Engineer: The target is the regulatory protein ArsR from Clostridia: MGNDIFALQAGILKALGHPTRIRIVEQLRGGERCVCEIMADIGLEQSNTSQHLAVLKRAGVLGSRKDGMRVMYWVRRPEVFGMMDILREMLTRQAREQLRLLGRE

The starting antibody Fv is: VH: EVQLVESGGGLVQPGGSLRLSCAASGFTKSDNYVHWVRQAPGKGLEWVASIYPSSGWTSYADSVKGRFTISADTSKNTAYLQMNSLRAEDTAVYYCARTPDYDDGGRPAHYGMQYWGQGTLVTVSS VL: DIQMTQSPSSLSASVGDRVTITCRASQSIYYGLAWYQQKPGKAPKLLIYSASRLQSGVPSRFSGSRSGTDFTLTISSLQPEDFATYYCQQYAYLPRTFGQGTKVEIK

Predicted structure:
């Protein structure tokens, strides 16, 4: 494993830096899901969804396991959900400040 | 086999403090979320707080933020809820619950509260 | 906060009946929903996680389903031991929130 913490951090952030991959991570808040279930909720092409899952897995964000004929994915580290929650809070606060400055609160 | 045992409940006056404990036994070696969930007499369930002990990530219900502190001692396999500035509306049975990272079959965490203690009653009354 | 609206608040049914309890989330929680059973004086017991996955040791007459933000717990053939209060709970987002509960009474 590399000793450059900044490169490791950047790798995870690059993997999360796509709207589709954020949506995939959000779906997995409920626990592991198979590829078919993920595709159904995202509404994207199968090959495109599989490419995004591969990016997330290579970065260590997702784990995978075979369950019969299905491949199951889950978020390996609950801290990833914490990161998403912090970003949501930050964006929500930003939007409220804009509404307050425009007098719509 | 798996057991969670809460302790530390009791009668306390408003403004007082209590510390609840949740001792765990029978778990395999895995990380897990620890939760406190409360139930006022005759009422439904209310989530209070959670901690993921290995990272120290905590979260709280708005009704308890600034007054309650969740913590864990992984060496003792015990979680705590420090309750300060108690109010009458904090009166409830307090349950400890846990979500393991992996079950005994090696399945990843499903984030449901799989294990529950028996509950400990906290009464806040003059 | 995500409000979980559970219905009905109570119901009465006979042994052998098919019972359906509904829970609606105020926004998408994807599959981050659990169902619990609680009997008087006891701690809750996990029945269903991830909206539709049956917890180990739970009888197969219990099932869960999702349609968008609508979630359903079904008991295919009600048994006397199913007298209890049932709660849904979302765990997708903070704060984690429960429905108000559905009390199931057996005639």
């Amino acid at each position: 494993m590399g000793n450059d913490i900044f490169a490791l951090q950047a790798g995870i952030l690059k993997a999360l830096g796509h709207p589709t991959r954020i949506r995939i991570v959000e779906q997995l808040r409920g626990g592991e899901r198979c590829v078919c279930e993920i595709m159904a909720d995202i509404g994207l092409e199968q090959s495109n969804t599989s490419q995004h899952l591969a990016v997330l897995k290579r970065a260590g964000v997702l784990g995978s396991r075979k369950d019969g004929m299905r491949v199951m994915y889950w978020v390996r580290r609950p801290e990833v959900f914490g990161m998403m929650d912090i970003l949501r809070e930050m964006l929500t606060r930003q939007a409220r400040e804009q509404l307050r400055l425009l007098g719509r609160e | 086999e798996v057991q969670l045992v809460e302790s530390g409940g009791g009668l306390v006056q408003p403004g007082g403090s209590l510390r609840l404990s949740c001792a765990a036994s029978g778990f395999t070696k895995s990380d897990n979320y620890v939760h406190w969930v409360r139930q006022a007499p005759g009422k439904g369930l209310e989530w209070v707080a959670s901690i993921y002990p290995s990272s120290g990530w905590t979260s709280y219900a708005d009704s308890v933020k600034g007054r309650f502190t969740i913590s864990a001692d992984t060496s003792k396999n015990t979680a705590y809820l420090q309750m300060n500035s108690l109010r009458a509306e904090d009166t409830a049975v307090y349950y400890c619950a846990r979500t393991p990272d992996y079950d005994d079959g090696g399945r990843p965490a499903h984030y449901g509260m799989q294990y529950w203690g028996q509950g400990t009653l906290v009464t806040v009354s003059s | 906060d995500i409000q979980m609206t559970q219905s009905p608040s109570s119901l009465s049914a006979s042994v052998g009946d098919r019972v359906t309890i509904t829970c609606r989330a105020s926004q998408s929680i994807y599959y981050g929903l659990a169902w619990y059973q609680q009997k008087p004086g006891k701690a809750p017991k996990l029945l269903i996680y991830s909206a539709s996955r049956l917890q180990s040791g739970v009888p197969s007459r219990f099932s869960g389903s999702r349609s968008g933000t609508d979630f359903t717990l079904t008991i295919s053939s009600l048994q006397p031991e199913d007298f209890a209060t049932y709660y849904c709970q979302q765990y997708a987002y903070l704060p984690r929130t429960f429905g108000q509960g559905t009390k199931v009474e057996i005639k």

Analyst: All the structures and binding effects discussed here are predicted by computation, not measured.

Engineer: Numbering each chain sequentially, what does HC P108G do in heavy-chain loop CDR-H3?

Analyst: It is predicted to be tolerated, without benefit. HC Pro108 rests against target Trp74, whereas glycine makes a backbone hydrogen bond to target Glu32. HC Gly105 and Ala109 also gain backbone bonds to target Arg65 and Glu32, respectively. These may only offset the lost packing and rigidity. The starting design stays.

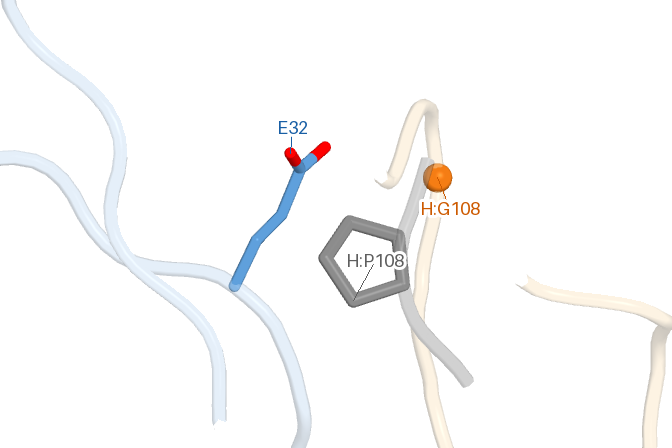
HC P108G near target Glu32, with the old binder overlaid on the new pose (old side chain gray, new orange, target blue). Dashes in these pictures mark polar contacts in a single prediction; the text counts only contacts that most of the models share.

Engineer: What about LC Y30R, in light-chain loop CDR-L1?

Analyst: The modelled interaction gets weaker. LC Tyr30 lies against target Glu26 and Gln27, on a helix. The arginine design has no reliable pose, so lost ring packing is only a possible explanation.

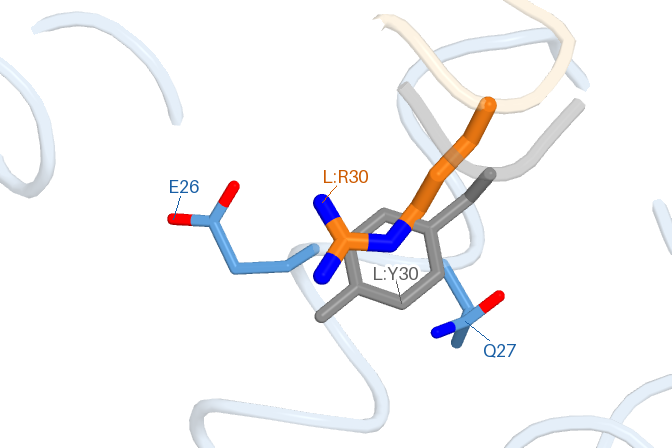
LC Y30R with target Glu26 and Gln27.

Engineer: And HC W57K in CDR-H2, together with HC P108I and LC Y31N?

Analyst: This design outperforms the start in silico and becomes the best design so far. HC Trp57 and Pro108 contact target Ile86 and Trp74, respectively, but neither replacement has a stable partner. LC Tyr31 lies against target Arg33 and Asp41, while asparagine only grazes target Gly30 and Arg33. LC Arg66 also ends up near the similarly charged target Arg33. These contacts do not explain the gain, and no single mutation can be credited.

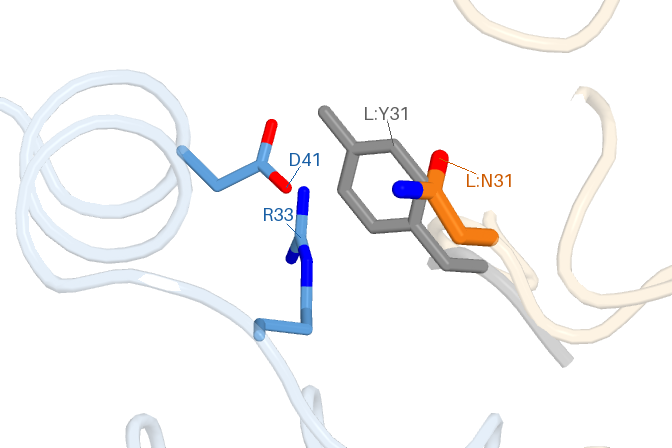
LC Y31N with target Arg33 and Asp41.

Engineer: With those carried forward, how does LC S50Y in CDR-L2 fare?

Analyst: It is predicted to be severely damaging. The small LC Ser50 hydrogen-bonds to the backbone of target Gly30, in a loop. Tyrosine may be too bulky there, though the design gives no dependable pose to confirm it.

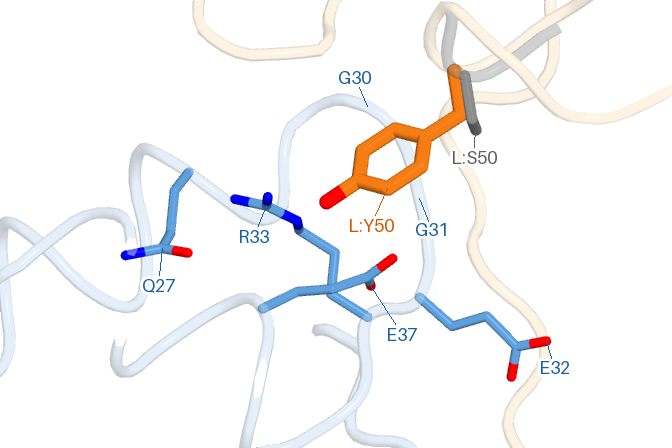
LC S50Y overlaid on the earlier pose, with target Gln27, Gly30, Gly31, Glu32, Arg33 and Glu37.

Engineer: What happens with HC D31H, Y52F and A109G, one in each heavy-chain CDR?

Analyst: The modelled interface deteriorates. HC position 31 has no lasting contact either way. HC Phe52 keeps the tyrosine's packing with target Pro78 and adds target Glu79. HC Gly109 still skims target Gly31 and Glu32, but no longer Gly30. These modest changes reveal no clear culprit.

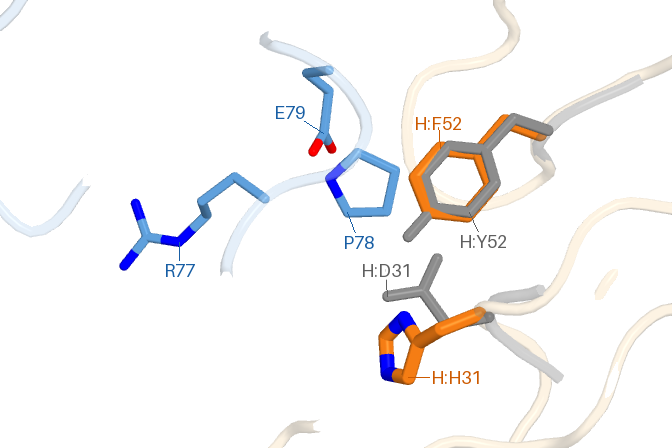
HC Y52F and D31H with target Arg77, Pro78 and Glu79.

Engineer: How about HC Y102E in CDR-H3?

Analyst: Predicted binding is about the same, so it is not kept. HC Tyr102 only brushes target Arg76 and Pro78, and glutamate finds no consistent partner. There seems to be little to lose in this pose.

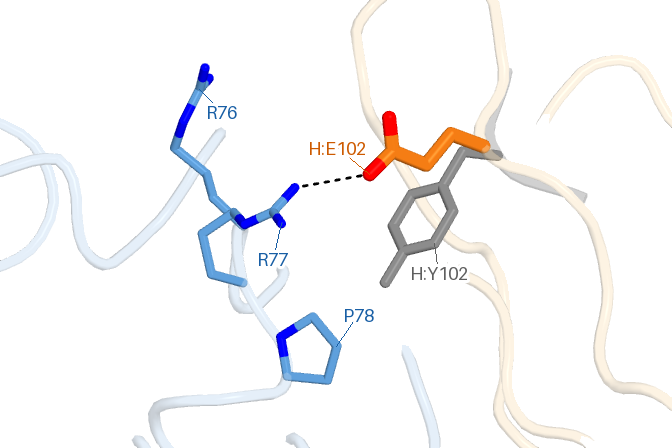
HC Y102E with target Arg76, Arg77 and Pro78.

Engineer: And LC Y91L in CDR-L3?

Analyst: That design is predicted to bind more weakly. LC Tyr91 covers target Gly30 and hydrogen-bonds to its backbone. Leucine does neither and only grazes target Arg29. Glycine leaves the backbone exposed, which probably suits a flat ring better than a branched side chain.

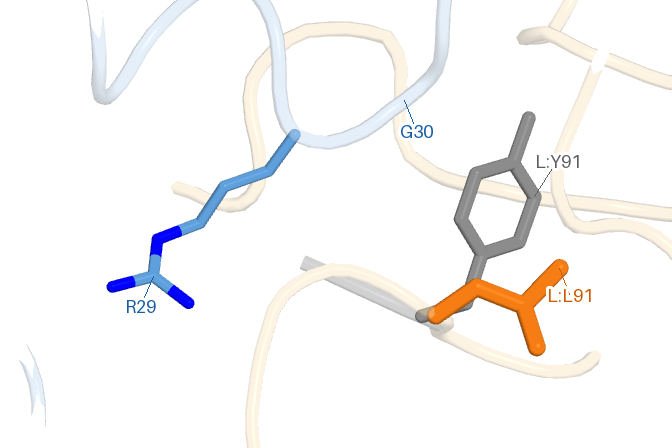
LC Y91L with target Arg29 and Gly30.

Engineer: What if LC Y91F comes with HC Y102E and, in CDR-H1, HC Y33M?

Analyst: The combination is predicted to be tolerated, but is not adopted. Methionine loses HC Tyr33's contact with target Pro78, while HC Glu102 now forms a salt bridge with target Arg77. LC Phe91 stays against target Gly30 without the hydrogen bond. The ring may matter more than its hydroxyl, although the salt bridge could mask a cost.

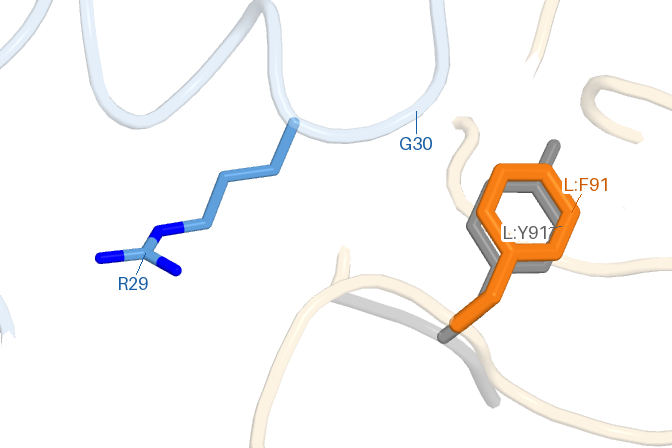
LC Y91F with target Arg29 and Gly30.

Engineer: What does LC N31Q do?

Analyst: It performs about equally in silico, so LC Asn31 stays. The longer amide turns glancing contact with target Gly30 and Arg33 into packing against Arg33, without evident benefit.

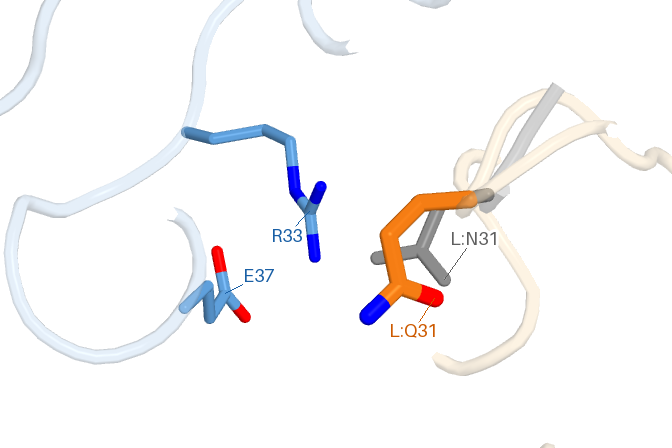
LC N31Q with target Arg33 and Glu37.

Engineer: How do HC R107Y, HC I108E and LC Y30L fare together?

Analyst: The modelled interaction gets much weaker, and no trustworthy pose emerges. In the best design so far, HC Arg107 forms a salt bridge with target Glu32 and lies against target Trp74 and Arg65, despite the latter's like charge. Removing that arginine and putting an acid in place of the unengaged HC Ile108 could repel target Glu32. The LC Tyr30 ring goes too, so the causes cannot be separated.

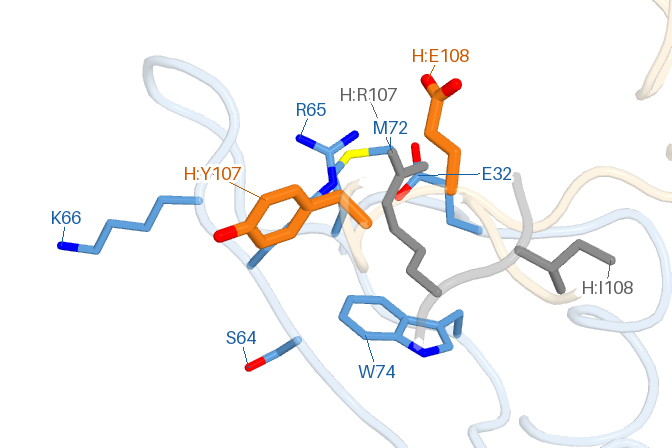
HC R107Y and I108E overlaid on the earlier pose, with target Glu32, Ser64, Arg65, Lys66, Met72 and Trp74.

Engineer: And HC G106V, in CDR-H3?

Analyst: Predicted binding holds level, and glycine stays. HC Gly106 skims target Trp74 and Arg76, whereas valine makes a backbone hydrogen bond to that tryptophan. LC Arg53 also gains a salt bridge with target Glu37, so extra contacts need not mean a better design.

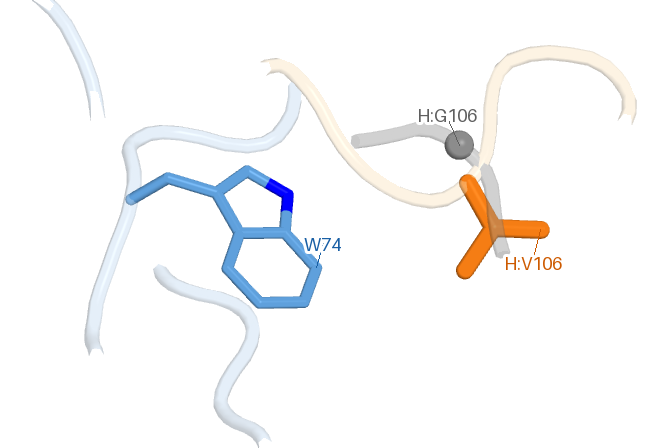
HC G106V with target Trp74.

Engineer: What about LC A92D in CDR-L3?

Analyst: It underperforms badly in silico. LC Ala92 nestles against target Arg29 and hydrogen-bonds to it through its own backbone. An acid might seem a natural partner, but the design has no reliable pose. Aspartate may be too large, or too costly to strip of water.

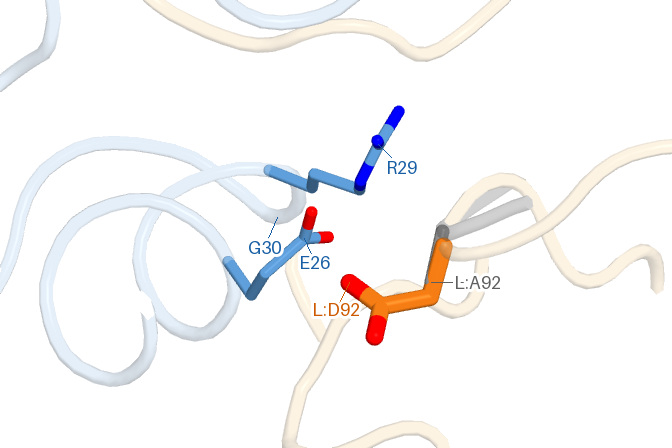
LC A92D with target Glu26, Arg29 and Gly30.

Engineer: How does LC Y30E compare?

Analyst: It is predicted to be damaging. Glutamate keeps the contact with target Gln27, loses target Glu26 and sits near the negatively charged target Asp41. Repulsion may contribute, but since arginine also underperforms here, losing tyrosine's packing is the likelier shared cause.

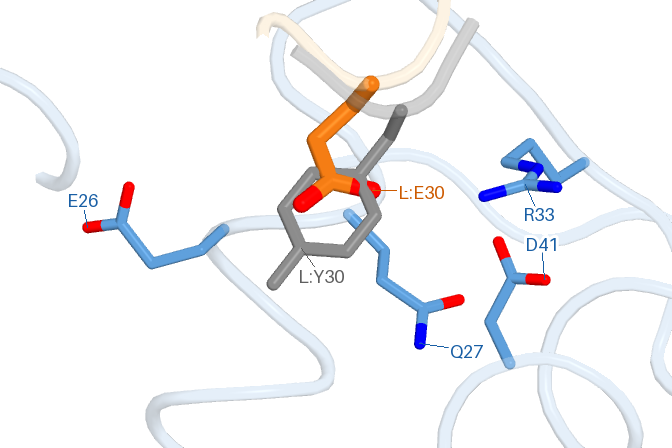
LC Y30E with target Glu26, Gln27, Arg33 and Asp41.

Engineer: And HC D103N in CDR-H3?

Analyst: The modelled interface improves, making this the best design so far. Neither aspartate nor asparagine holds a stable target contact. Further along, HC Ile108 gains a backbone-to-backbone hydrogen bond with target Glu32 and packing with target Trp74, while HC Ala109 settles against target Glu32. Removing the charge may help the loop seat itself.

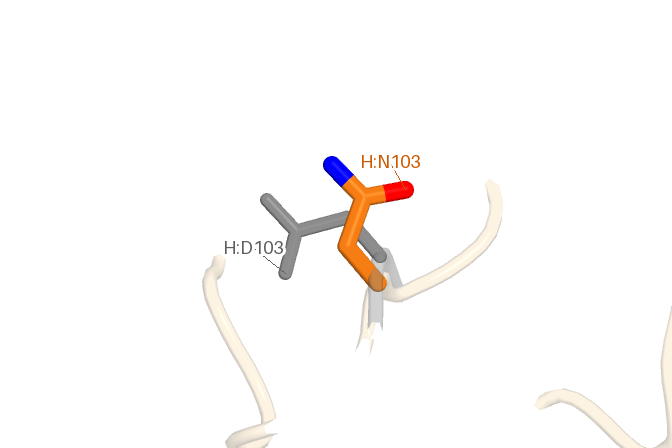
HC D103N, with no target residue near enough to draw.

Engineer: Building on that, what does HC A109H do?

Analyst: The design is predicted to bind more weakly. Histidine keeps alanine's backbone pairing with target Glu32, adds hydrogen bonding to it and contacts target Trp74, while HC Tyr102 gains target Pro78. However, HC Ile108 loses its hold on target Glu32 and Trp74, and HC Tyr111 loses target Gly31. The larger residue seems to gain at its neighbours' expense.

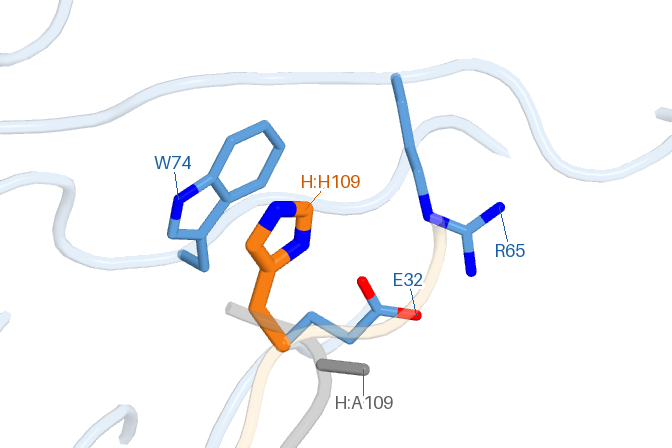
HC A109H with target Glu32, Arg65 and Trp74.

Engineer: What about HC G105P, in the same loop?

Analyst: It is predicted to bind more tightly and becomes the best design so far. Glycine has no regular partner and proline merely brushes target Arg65, but the pose moves. HC Ile108 now lies against target Glu32, and HC Ala109 adds a backbone bond to that glutamate and packing with target Trp74. HC Gly106 loses its backbone bond to target Trp74. HC Arg107 gives up both its salt bridge with target Glu32 and its unfavorable closeness to target Arg65. Proline may stiffen the loop in a better-fitting shape.

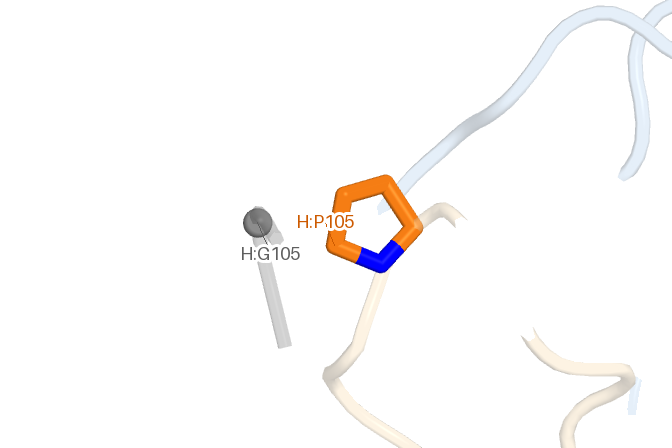
HC G105P, with the old binder overlaid on the new pose and no target residue near enough to draw.

Engineer: How does LC Y91L fare in this background?

Analyst: The modelled interface deteriorates sharply. Leucine again loses the packing and hydrogen bond at target Gly30, scarcely reaching target Arg29. The binder repositions, and HC Asp104 gains contact with target Trp74 and a salt bridge with target Arg76. Meanwhile HC Tyr33 leaves target Pro78, and target Glu32 loses HC Ile108's packing and HC Ala109's backbone pairing. LC Tyr91 appears to anchor the wider arrangement.

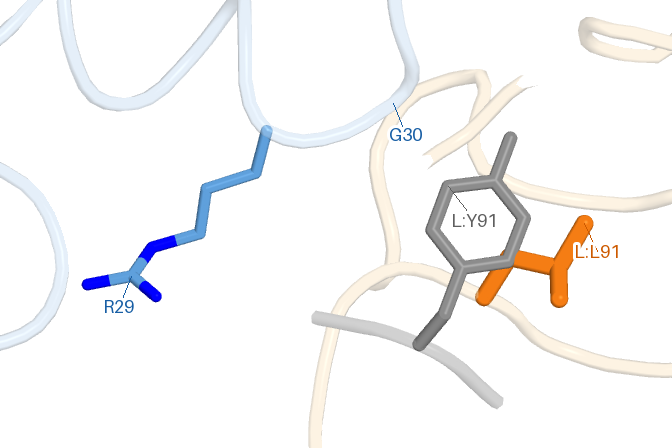
LC Y91L beside target Arg29 and Gly30.

Engineer: Which design is best overall?

Analyst: The one carrying HC W57K, D103N, G105P and P108I with LC Y31N: VH: EVQLVESGGGLVQPGGSLRLSCAASGFTKSDNYVHWVRQAPGKGLEWVASIYPSSGKTSYADSVKGRFTISADTSKNTAYLQMNSLRAEDTAVYYCARTPDYNDPGRIAHYGMQYWGQGTLVTVSS VL: DIQMTQSPSSLSASVGDRVTITCRASQSIYNGLAWYQQKPGKAPKLLIYSASRLQSGVPSRFSGSRSGTDFTLTISSLQPEDFATYYCQQYAYLPRTFGQGTKVEIK

It far outperforms the start in silico, with moderate confidence in its predicted interface.

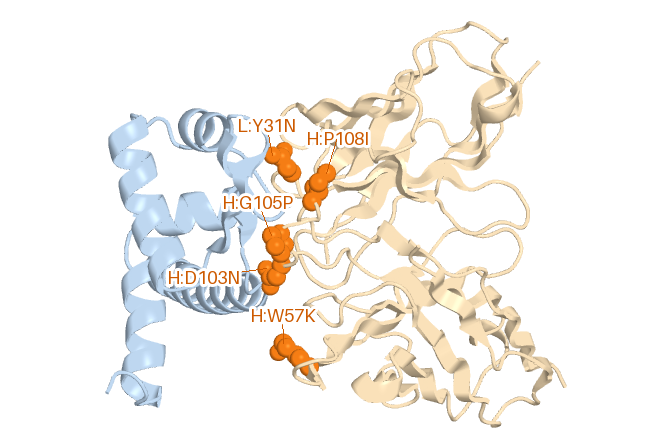
The final complex, with the target pale blue, the binder pale orange and side chains that differ from the start as orange spheres.

Engineer: So what does this target want from a binder?

Analyst: Around target Glu26 to Gly30, the predictions favor aromatic rings at LC Tyr30 and Tyr91, and small residues at LC Ser50 and Ala92. Alongside them, LC Tyr93 lies against target Arg29 and Asp85, and the positive LC Arg53 pairs with target Glu37.

In CDR-H3, they favor HC Pro105 and the neutral HC Asn103, which in the final model hydrogen-bonds to target Trp74 and the backbone of target Arg76. HC Ile108 and the small HC Ala109 meet target Glu32. HC Tyr33, Tyr102 and Tyr111 gather around target Pro78, though the first two appear replaceable in an earlier background.

The predictions argue against charge at LC position 30, bulk at LC 50 or HC 109, leucine at LC 91 and an acid at LC 92. They favor preserving those light-chain anchors while adjusting how CDR-H3 sits against target Glu32 and Trp74.